The starting design is an antibody Fv directed at a dehydrogenase from Tepidibacillus. All structures and binding effects described here come from computation rather than experiment.

Target sequence: MQNHVSQNKQAKVEIYLTLAEFFKFPTEDFYQDVMNGTVDQLLVEMAKEANYTKPTVQLKGRFPNFSEMKQTYMRCFMGVIKPYAPPIESVYKVWTTDPTAGLSIAKSKGYLFGDAALHIRHLFEQFHLEIPDDYAKMPDHLTLLLEFLAFLIKETSEEHVNQFVADHLDWLEDFKQELLKVNDSSFYIDVTDIIISFINNEKRP

Starting design: VH: EVQLVESGGNLVQPGGSLRLSCEVSGFTFIGLIMSWVRQAPGQGLEWLSIIVGDIPLGYAESVKDRFTISRPDSKNTLYLQMNSLRAEDTGTYFCARGDGFIFYFMDVWGQGTTVTVSS VL: DIQMTQSPSSLSASVGDRVTITCQASQDIDILVNWYQQKPGKAPKLLIYGADKLQTGVSSKFSGSGSGTHFTLTISSLQPEDIATYYCQQDYGSVSSFGGGTKVEIK

Structure prediction before any mutation:
Amino acid sequence: MQNHVSQNKQAKVEIYLTLAEFFKFPTEDFYQDVMNGTVDQLLVEMAKEANYTKPTVQLKGRFPNFSEMKQTYMRCFMGVIKPYAPPIESVYKVWTTDPTAGLSIAKSKGYLFGDAALHIRHLFEQFHLEIPDDYAKMPDHLTLLLEFLAFLIKETSEEHVNQFVADHLDWLEDFKQELLKVNDSSFYIDVTDIIISFINNEKRP
Amino acid sequence: EVQLVESGGNLVQPGGSLRLSCEVSGFTFIGLIMSWVRQAPGQGLEWLSIIVGDIPLGYAESVKDRFTISRPDSKNTLYLQMNSLRAEDTGTYFCARGDGFIFYFMDVWGQGTTVTVSS
Amino acid sequence: DIQMTQSPSSLSASVGDRVTITCQASQDIDILVNWYQQKPGKAPKLLIYGADKLQTGVSSKFSGSGSGTHFTLTISSLQPEDIATYYCQQDYGSVSSFGGGTKVEIK
């Protein structure tokens, strides 16, 4: 006898942990898994187990070599050449909504460590989770948000998961629009579309 | 905790070559961004080069075509190959780590290794 | 190449004074400026990143401001342990650069 609820949660966890890997600097092992179709197959199979809308996943074979995947990542996300699209939530939101803030950047976008970043840090503290040192200045990086989403799916209620998605994964269309301005970004555009499709299944009906 | 230790500094004649190493310990989740910075005696800091993973990103004009940054096969060792050395290359050479996607600040520094270029 | 012009090149101030150091970029670099402190014989230490963000473990007496081409570092109350040389750094592109430094001394 199978526990379909447990298998459903495990599939969702695997999905978001796998999707988070795309926003880390590419490793050779991950590159090989993308190029040989292992990631495509995993995402399709886990989406079925999760009872998610069937995704369009065509990430296999998209780079001529590992160096090109790394250079594409750097061009898209790391500011080597402008324009680029950092995968960090607070960049795409006003810095604070606090009406008493007198700082000149309070209503501006494009800055780190706004209200969203502070809220993620607070959430990690509430769950006794440590923010990895590499992310100390950007706790609202998409890698961490997706890994934390996987944690919340495993450890909390659907209602809390839905609220987290609404609060902290609502900026991905804006991110996609900035990413579209980057030359040769179609691979990461497609990854972003997969994420948007999957998190739409976690939104309140 | 990330620690950086430079080595390979030495006395060398003009036109000579030298290879500096930076050993990284306390490896973290993403220790991708590494830089070399030098300081001539009594002078300011001079940025030299930066690498992301194993991909060199750029070089200062003063060392372009003479120096090569590398981080082959390993996450633990950063190199600076210095060729065609000149007297003005004399100084303390630091390796440093950055950890931002928007900012290439250097938040962990080694203590430096001294290179002297003298006939 | 983006040039960072730092001023003054040196300053003397009394204990408790507010000290301001400025840095001018040769082009618009948004907020992509970092500030470092270096004491004699030591490696530099990051104080401020992204123009105004305080590094973990750094005293709140240090603050930064600015965007575009004009940036400042402020020490709110100068103390003997703040005797050092201070550097700005732009990290706008793949070719970075430091300002010339500001040596801070106590009168």
């Amino acid at each position: 006898m199978q526990n379909h609820v447990s298998q459903n949660k495990q599939a969702k966890v695997e999905i978001y942990l796998t999707l988070a890997e795309f926003f880390k600097f590419p490793t050779e092992d991950f590159y090989q898994d993308v190029m040989n179709g292992t990631v495509d197959q995993l995402l399709v199979e886990m989406a079925k187990e999760a009872n998610y809308t069937k995704p369009t996943v065509q990430l296999k074979g998209r780079f001529p070599n590992f160096s090109e995947m790394k250079q594409t990542y750097m061009r898209c996300f790391m500011g080597v050449i402008k324009p680029y699209a950092p995968p960090i939530e607070s960049v795409y939101k006003v810095w604070t909504t606090d009406p008493t803030a007198g700082l000149s950047i309070a209503k501006s976008k494009g800055y780190l460590f706004g209200d969203a970043a502070l809220h993620i840090r607070h959430l990690f503290e509430q769950f006794h989770l440590e923010i990895p040192d590499d992310y100390a200045k950007m706790p609202d990086h998409l890698t961490l948000l997706l890994e934390f989403l996987a944690f919340l799916i495993k450890e909390t209620s659907e209602e809390h998961v839905n609220q987290f998605v609404a609060d902290h994964l609502d900026w991905l269309e804006d991110f996609k629009q900035e990413l579209l301005k980057v030359n040769d970004s179609s691979f990461y555009i497609d990854v972003t579309d997969i994420i948007i499709s999957f998190i739409n299944n976690e939104k309140r009906p | 905790e990330v620690q950086l230790v430079e080595s390979g500094g030495n006395l060398v004649q003009p036109g000579g070559s030298l290879r500096l190493s930076c050993e990284v310990s306390g490896f973290t989740f993403i220790g991708l961004i590494m830089s070399w910075v030098r300081q001539a005696p009594g002078q300011g800091l001079e940025w030299l080069s930066i690498i992301v993973g194993d991909i060199p990103l750029g070089y200062a004009e003063s060392v372009k075509d003479r120096f090569t940054i590398s981080r082959p096969d390993s996450k633990n060792t950063l190199y600076l190959q210095m060729n065609s050395l000149r007297a003005e290359d004399t100084g303390t050479y630091f390796c440093a780590r950055g950890d931002g996607f928007i900012f290439y600040f250097m938040d962990v520094w080694g203590q430096g290794t001294t290179v002297t270029v003298s006939s | 190449d983006i040039q960072m012009t730092q001023s003054p090149s040196s300053l003397s101030a009394s204990v408790g004074d507010r000290v301001t150091i400025t840095c001018q970029a040769s082009q618009d670099i948004d907020i992509l400026v970092n500030w470092y402190q270096q004491k004699p014989g030591k490696a530099p230490k990051l104080l401020i990143y992204g123009a105004d963000k305080l590094q973990t473990g750094v005293s709140s007496k240090f603050s930064g401001s600015g965007s575009g081409t004009h940036f400042t570092l402020t020490i709110s109350s100068l103390q003997p342990e703040d005797i050092a040389t201070y550097y700005c750094q732009q990290d706008y592109g793949s070719v970075s650069s430091f300002g010339g430094g500001t040596k801070v001394e106590i009168k």

Numbering runs sequentially along each chain. Binder residues are marked HC (heavy chain) or LC (light chain), and unmarked residues belong to the target.

CDR-H2 lies over a nonpolar patch formed by Phe25, Met74 and Met78, with HC Asp54 forming a salt bridge to Lys70. CDR-H3 spreads its hydrophobic side chains from Met78 to Leu112 and Met138. CDR-H1 meets Asp134, and the light chain reaches Lys82, Tyr111 and Lys137. Each step is compared with the incumbent, the best design so far.

## Step 1: HC 55 and LC 92

HC Ile55 in CDR-H2 rests against Lys70 and Met74, while LC Tyr92 in CDR-L3 leans on Lys82 and shares a backbone hydrogen bond with it. Is HC Ile55→Asp + LC Tyr92→Gly an improvement over the starting design?

No, it is a predicted step backward. The complex cannot be placed reliably, so its contacts are unknown. Both mutations remove nonpolar surface, but neither can be blamed individually.

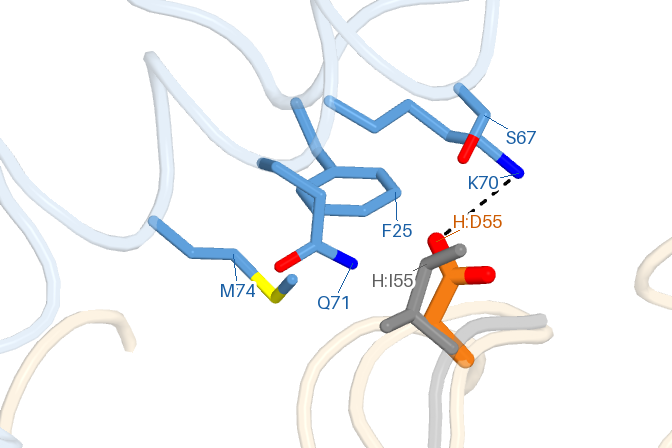
HC Ile55→Asp, with the old side chain in gray, the new one in orange, and target residues including Lys70, Gln71 and Met74 in blue. In every panel, a dashed line is a polar contact in that particular model; a bond that most other predictions lack is treated as absent in the text.

## Step 2: HC 101

HC Phe101 in CDR-H3 contacts Tyr73, Phe77, Met78, Met138 and His141. What is the verdict on HC Phe101→Ile?

Favourable: predicted binding improves greatly, and this becomes the incumbent. The binder shifts, bringing the isoleucine against Asp134, Tyr135 and Met138. HC Ile102 and HC Phe103 also reach Met138, and LC Ile31 meets Gly110, though some contact with Pro86 and Met78 is lost. The smaller side chain may let the whole loop settle better around Met138.

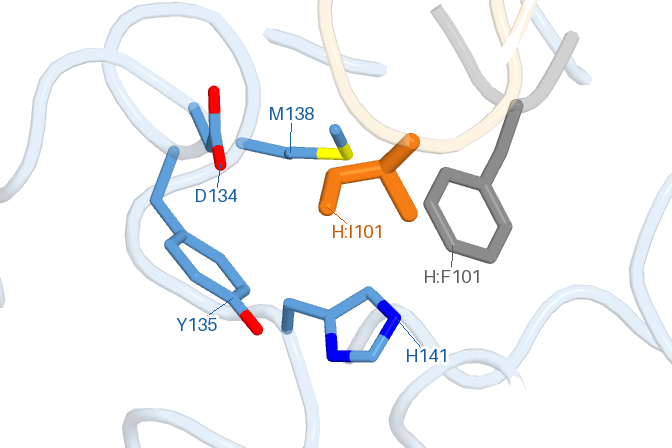
HC Phe101→Ile near Asp134, Tyr135, Met138 and His141, with the old binder laid onto the new pose.

## Step 3: HC 104 and LC 53

HC Tyr104 in CDR-H3 hydrogen-bonds to the backbone of Met78. LC Lys53 in CDR-L2 does the same with Gly110 and lies against Phe113. Does HC Tyr104→Gln + LC Lys53→Ser improve binding, or is it a liability?

It is predicted to be a serious liability. Both hydrogen bonds disappear, and the shorter replacements only graze the target. The binder moves, and HC Ile101 leaves Asp134 and Tyr135. Losing two anchors at once probably unsettles the pose, although their separate shares are unknown.

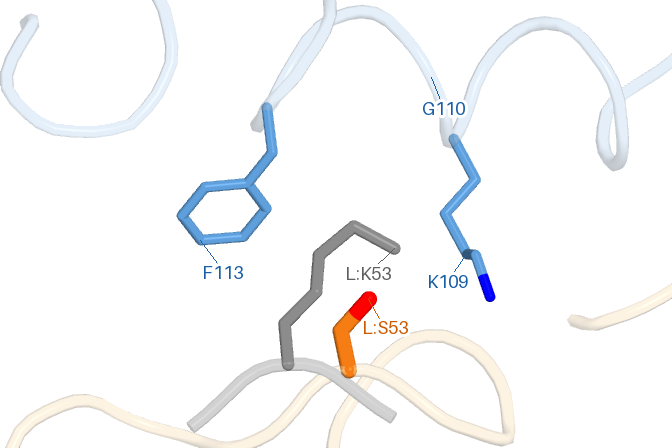
LC Lys53→Ser beside Lys109, Gly110 and Phe113.

## Step 4: HC 104

The incumbent retains HC Tyr104 and its hydrogen bond to the Met78 backbone. Does HC Tyr104→Glu alone make this a weaker binder?

Yes, much weaker in the prediction. Glutamate finds no lasting contact, and the light chain loses touch with Lys107 and Gly110. Like glutamine, it may lack the reach and rigidity that let tyrosine make this bond.

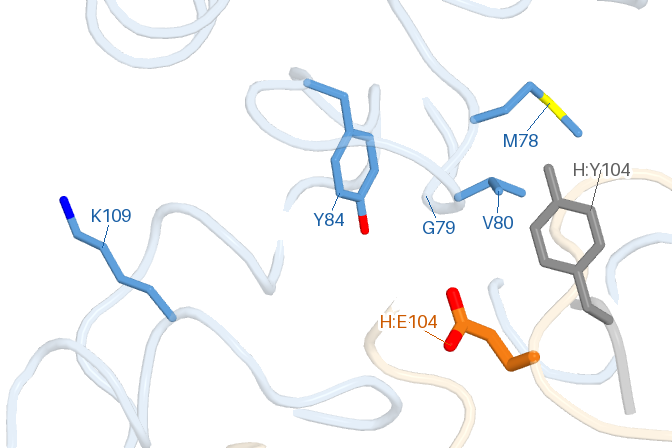
HC Tyr104→Glu with Met78, Gly79, Val80, Tyr84 and Lys109.

## Step 5: LC 32

LC Leu32 in CDR-L1 sits against Lys109. Could LC Leu32→Glu cost the binder some of its grip?

No, the modelled grip tightens, and the mutation is kept. Glutamate stays against Lys109 and forms salt bridges with both it and Lys82. HC Ile102 gains a backbone hydrogen bond to Lys109, while LC Asp30 loses Lys107. An acid probably suits this spot because it offsets two positive charges, which leucine cannot do.

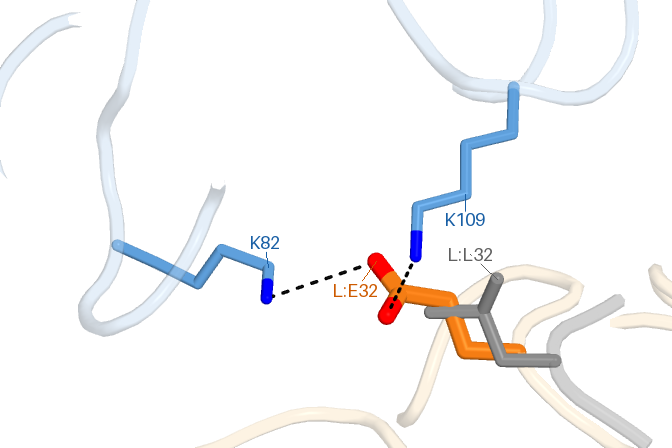
LC Leu32→Glu with Lys82 and Lys109.

## Step 6: HC 30

HC Ile30 in CDR-H1 just brushes Phe25 and Thr27. Should HC Ile30→Gln go into the affinity-maturation round?

It is optional, as predicted binding seems unaffected, and the incumbent stays. Glutamine makes only a glancing contact with Asp134. This position appears too peripheral for either side chain to matter much.

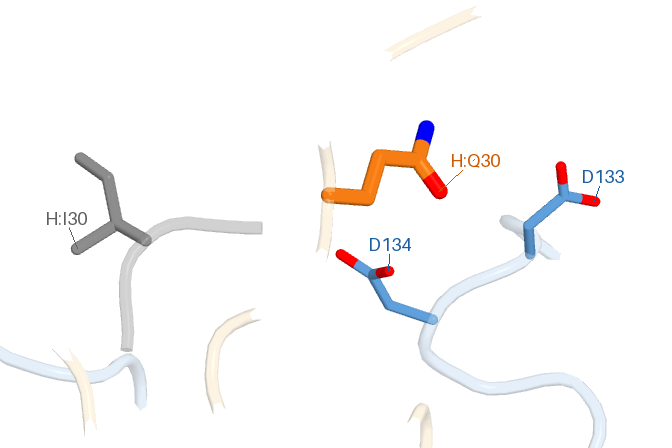
HC Ile30→Gln near Asp133 and Asp134, with the old binder laid onto the new pose.

## Step 7: HC 29 and HC 33

In CDR-H1, HC Phe29 touches Asp134 and HC Ile33 touches Met78. Is HC Phe29→Leu + HC Ile33→Gly an improvement over the incumbent?

No, the prediction is a step backward. Neither new residue keeps a consistent hold on the target, and HC Phe103 loses Lys137. Removing bulk may leave gaps or loosen the loop, but the two effects cannot be separated.

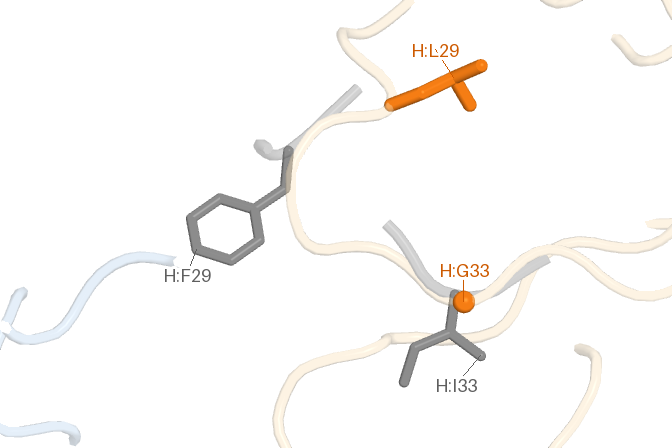
HC Phe29→Leu + HC Ile33→Gly, with the old binder laid onto the new pose and no target residue close enough to draw.

## Step 8: HC 52

HC Val52 in CDR-H2 nestles among Phe25, Met74 and Met78. What is the verdict on HC Val52→Asn?

Unfavourable, with far weaker predicted binding. Asparagine touches the same three residues, and a few contacts even appear elsewhere. The likely problem is chemical: a polar amide gives up water to enter this greasy patch and gains no hydrogen bond from the target in return.

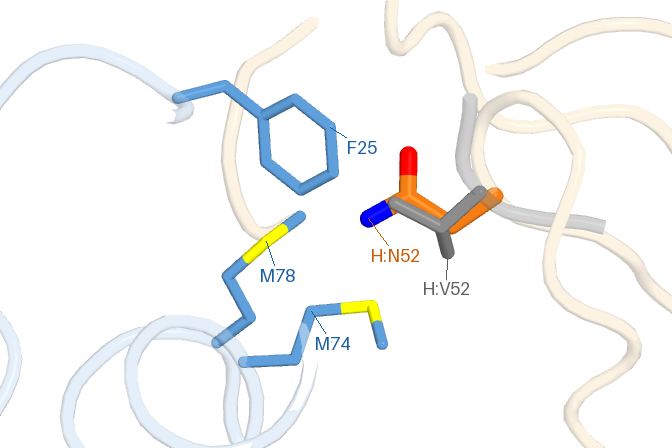
HC Val52→Asn with Phe25, Met74 and Met78.

## Step 9: HC 53 and LC 92

HC Gly53 in CDR-H2 skims Phe25, and LC Tyr92 still holds Lys82 through side-chain contact and a backbone hydrogen bond. Does HC Gly53→Asp + LC Tyr92→Asp improve binding, or is it a liability?

It improves predicted binding, and both mutations join the incumbent. HC Asp53 rests on Phe25 and adds a second salt bridge to Lys70, while HC Ile55 gains Gln71. LC Asp92 keeps only faint contact with Gly79, Val80 and Lys82. The new salt bridge is a plausible cause, though this pair alone cannot establish that.

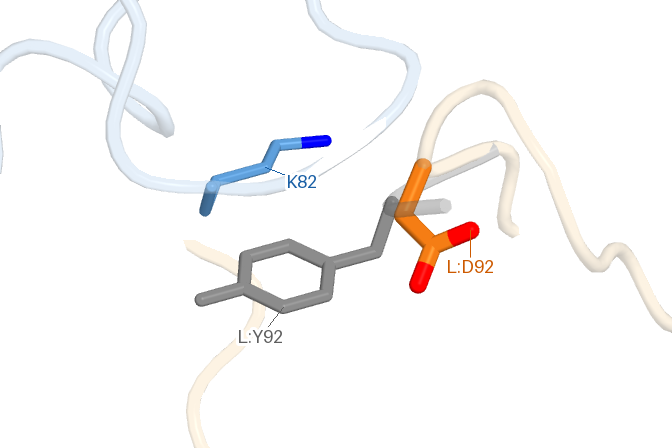
LC Tyr92→Asp beside Lys82.

## Step 10: HC 53

HC Asp53 now contacts Phe25 and pairs with Lys70. Does the reversion HC Asp53→Gly make this a weaker binder?

Yes, it is computed to be weaker. The salt bridge goes, Phe25 is hardly contacted, and HC Ile55 loses Gln71. Because LC Asp92 remains, this isolates a contribution from HC Asp53, probably through charge pairing and a closer fit.

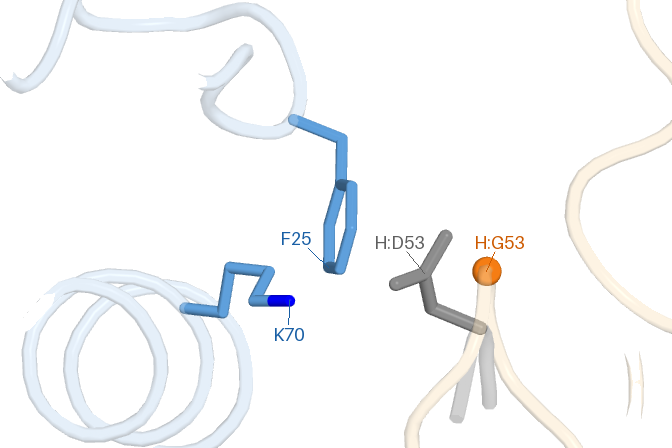
HC Asp53→Gly with Phe25 and Lys70.

## Step 11: HC 102

HC Ile102 in CDR-H3 touches Met78, Lys109 and Met138, with a backbone hydrogen bond to Lys109. Could HC Ile102→Tyr loosen the binder's grip?

No, the predicted grip stays about as before, and the incumbent stands. Tyrosine hydrogen-bonds to Tyr73 and His141 and reaches Pro87 and Ile88, but gives up Lys109. The gains and losses may cancel, so a wider set of contacts need not make a better design.

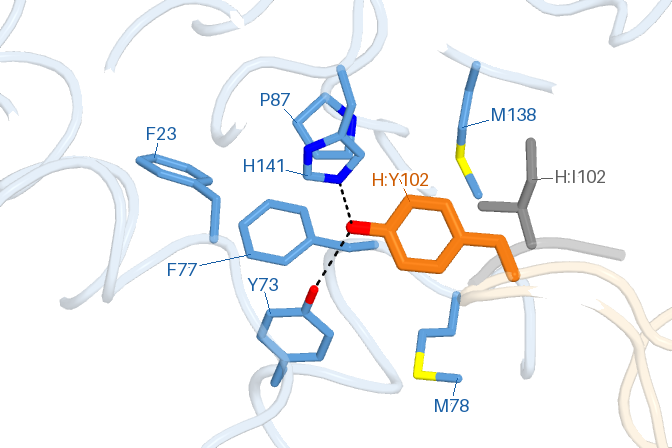
HC Ile102→Tyr among residues including Tyr73, Met78, Pro87, Met138 and His141.

## Step 12: HC 52

HC Val52 still occupies the patch of Phe25, Met74 and Met78. Should HC Val52→Arg go into the affinity-maturation round?

No, it seems to undermine predicted binding severely. No dependable pose emerges, so the new contacts are unknown. Arginine is long and charged, and together with the asparagine result this suggests a site that needs a compact, nonpolar side chain.

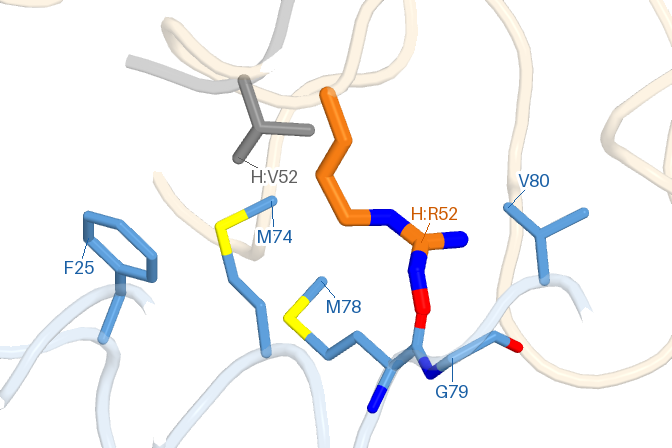
HC Val52→Arg with Phe25, Met74, Met78, Gly79 and Val80.

## Step 13: LC 92

LC Asp92 lies loosely beside Gly79, Val80 and Lys82. Is LC Asp92→Asn an improvement over the incumbent?

No, it is predicted to be on par, and aspartate stays. Asparagine only grazes Lys82. The negative charge here appears to contribute little, despite the nearby lysine.

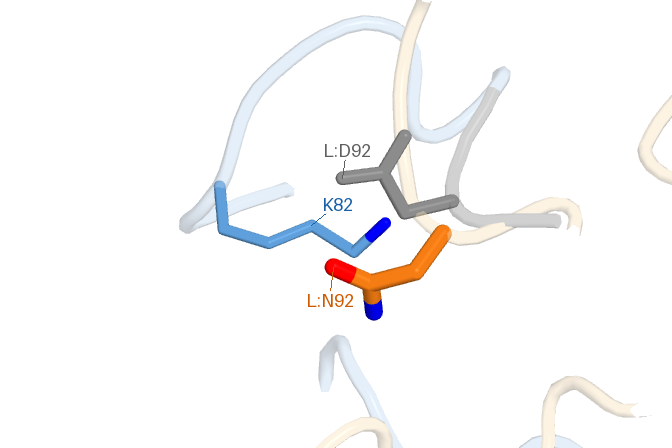
LC Asp92→Asn beside Lys82.

## Step 14: HC 103

HC Phe103 in CDR-H3 contacts Lys109, Leu112, Lys137 and Met138. What is the verdict on HC Phe103→Tyr?

Neutral: predicted binding is essentially unchanged, so phenylalanine stays. Tyrosine keeps Lys137 and Met138 but loses Lys109 and Leu112, and HC Ile102 and LC Ile31 also give up interactions with Lys109. The contacts do not explain why these losses cost so little.

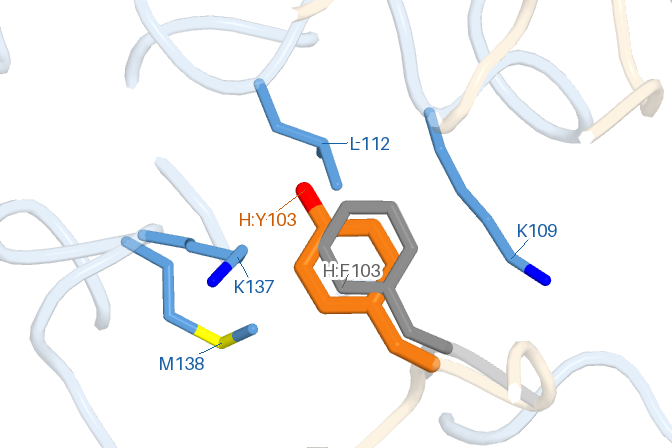
HC Phe103→Tyr with Lys109, Leu112, Lys137 and Met138.

## The best design

The best design is the one from step 9, carrying HC Gly53→Asp + HC Phe101→Ile + LC Leu32→Glu + LC Tyr92→Asp. It is predicted to bind far better than the start, with a confidently modelled interface in which LC Glu32 keeps its salt bridge to Lys82, though not the one to Lys109.

Final sequence: VH: EVQLVESGGNLVQPGGSLRLSCEVSGFTFIGLIMSWVRQAPGQGLEWLSIIVDDIPLGYAESVKDRFTISRPDSKNTLYLQMNSLRAEDTGTYFCARGDGIIFYFMDVWGQGTTVTVSS VL: DIQMTQSPSSLSASVGDRVTITCQASQDIDIEVNWYQQKPGKAPKLLIYGADKLQTGVSSKFSGSGSGTHFTLTISSLQPEDIATYYCQQDDGSVSSFGGGTKVEIK

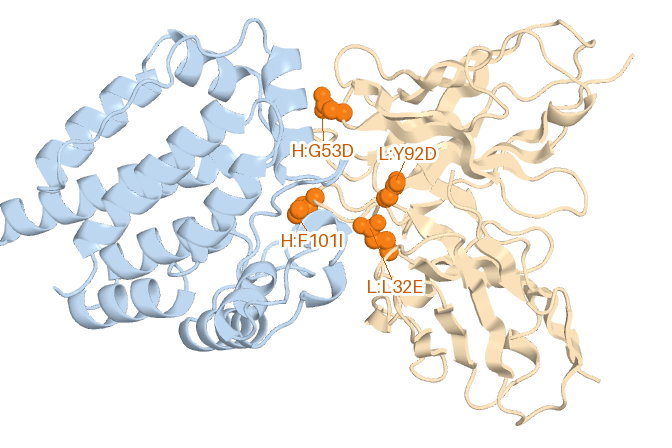
The whole final complex, with the target in pale blue, the binder in pale orange and side chains that differ from the start as orange spheres.

## What this target wants

The predictions favor a nonpolar centre flanked by well-placed acids. The patch of Phe25, Met74 and Met78 suits a compact hydrophobic residue such as valine at HC 52. Near Tyr135 and Met138, isoleucine at HC 101 does much better than phenylalanine, and tyrosine at HC 104 secures the Met78 backbone. Acids are favored where they form salt bridges: HC Asp53 joins HC Asp54 at Lys70, and LC Glu32 pairs with Lys82.

There is some latitude at HC 30 and LC 92, and tyrosine is tolerated at HC 102 and HC 103. The predictions argue against polar or charged residues at HC 52 and against glutamate at HC 104. They also favor keeping HC Phe29, HC Ile33, HC Ile55 and LC Lys53, though with less certainty, since each was changed only as part of a pair.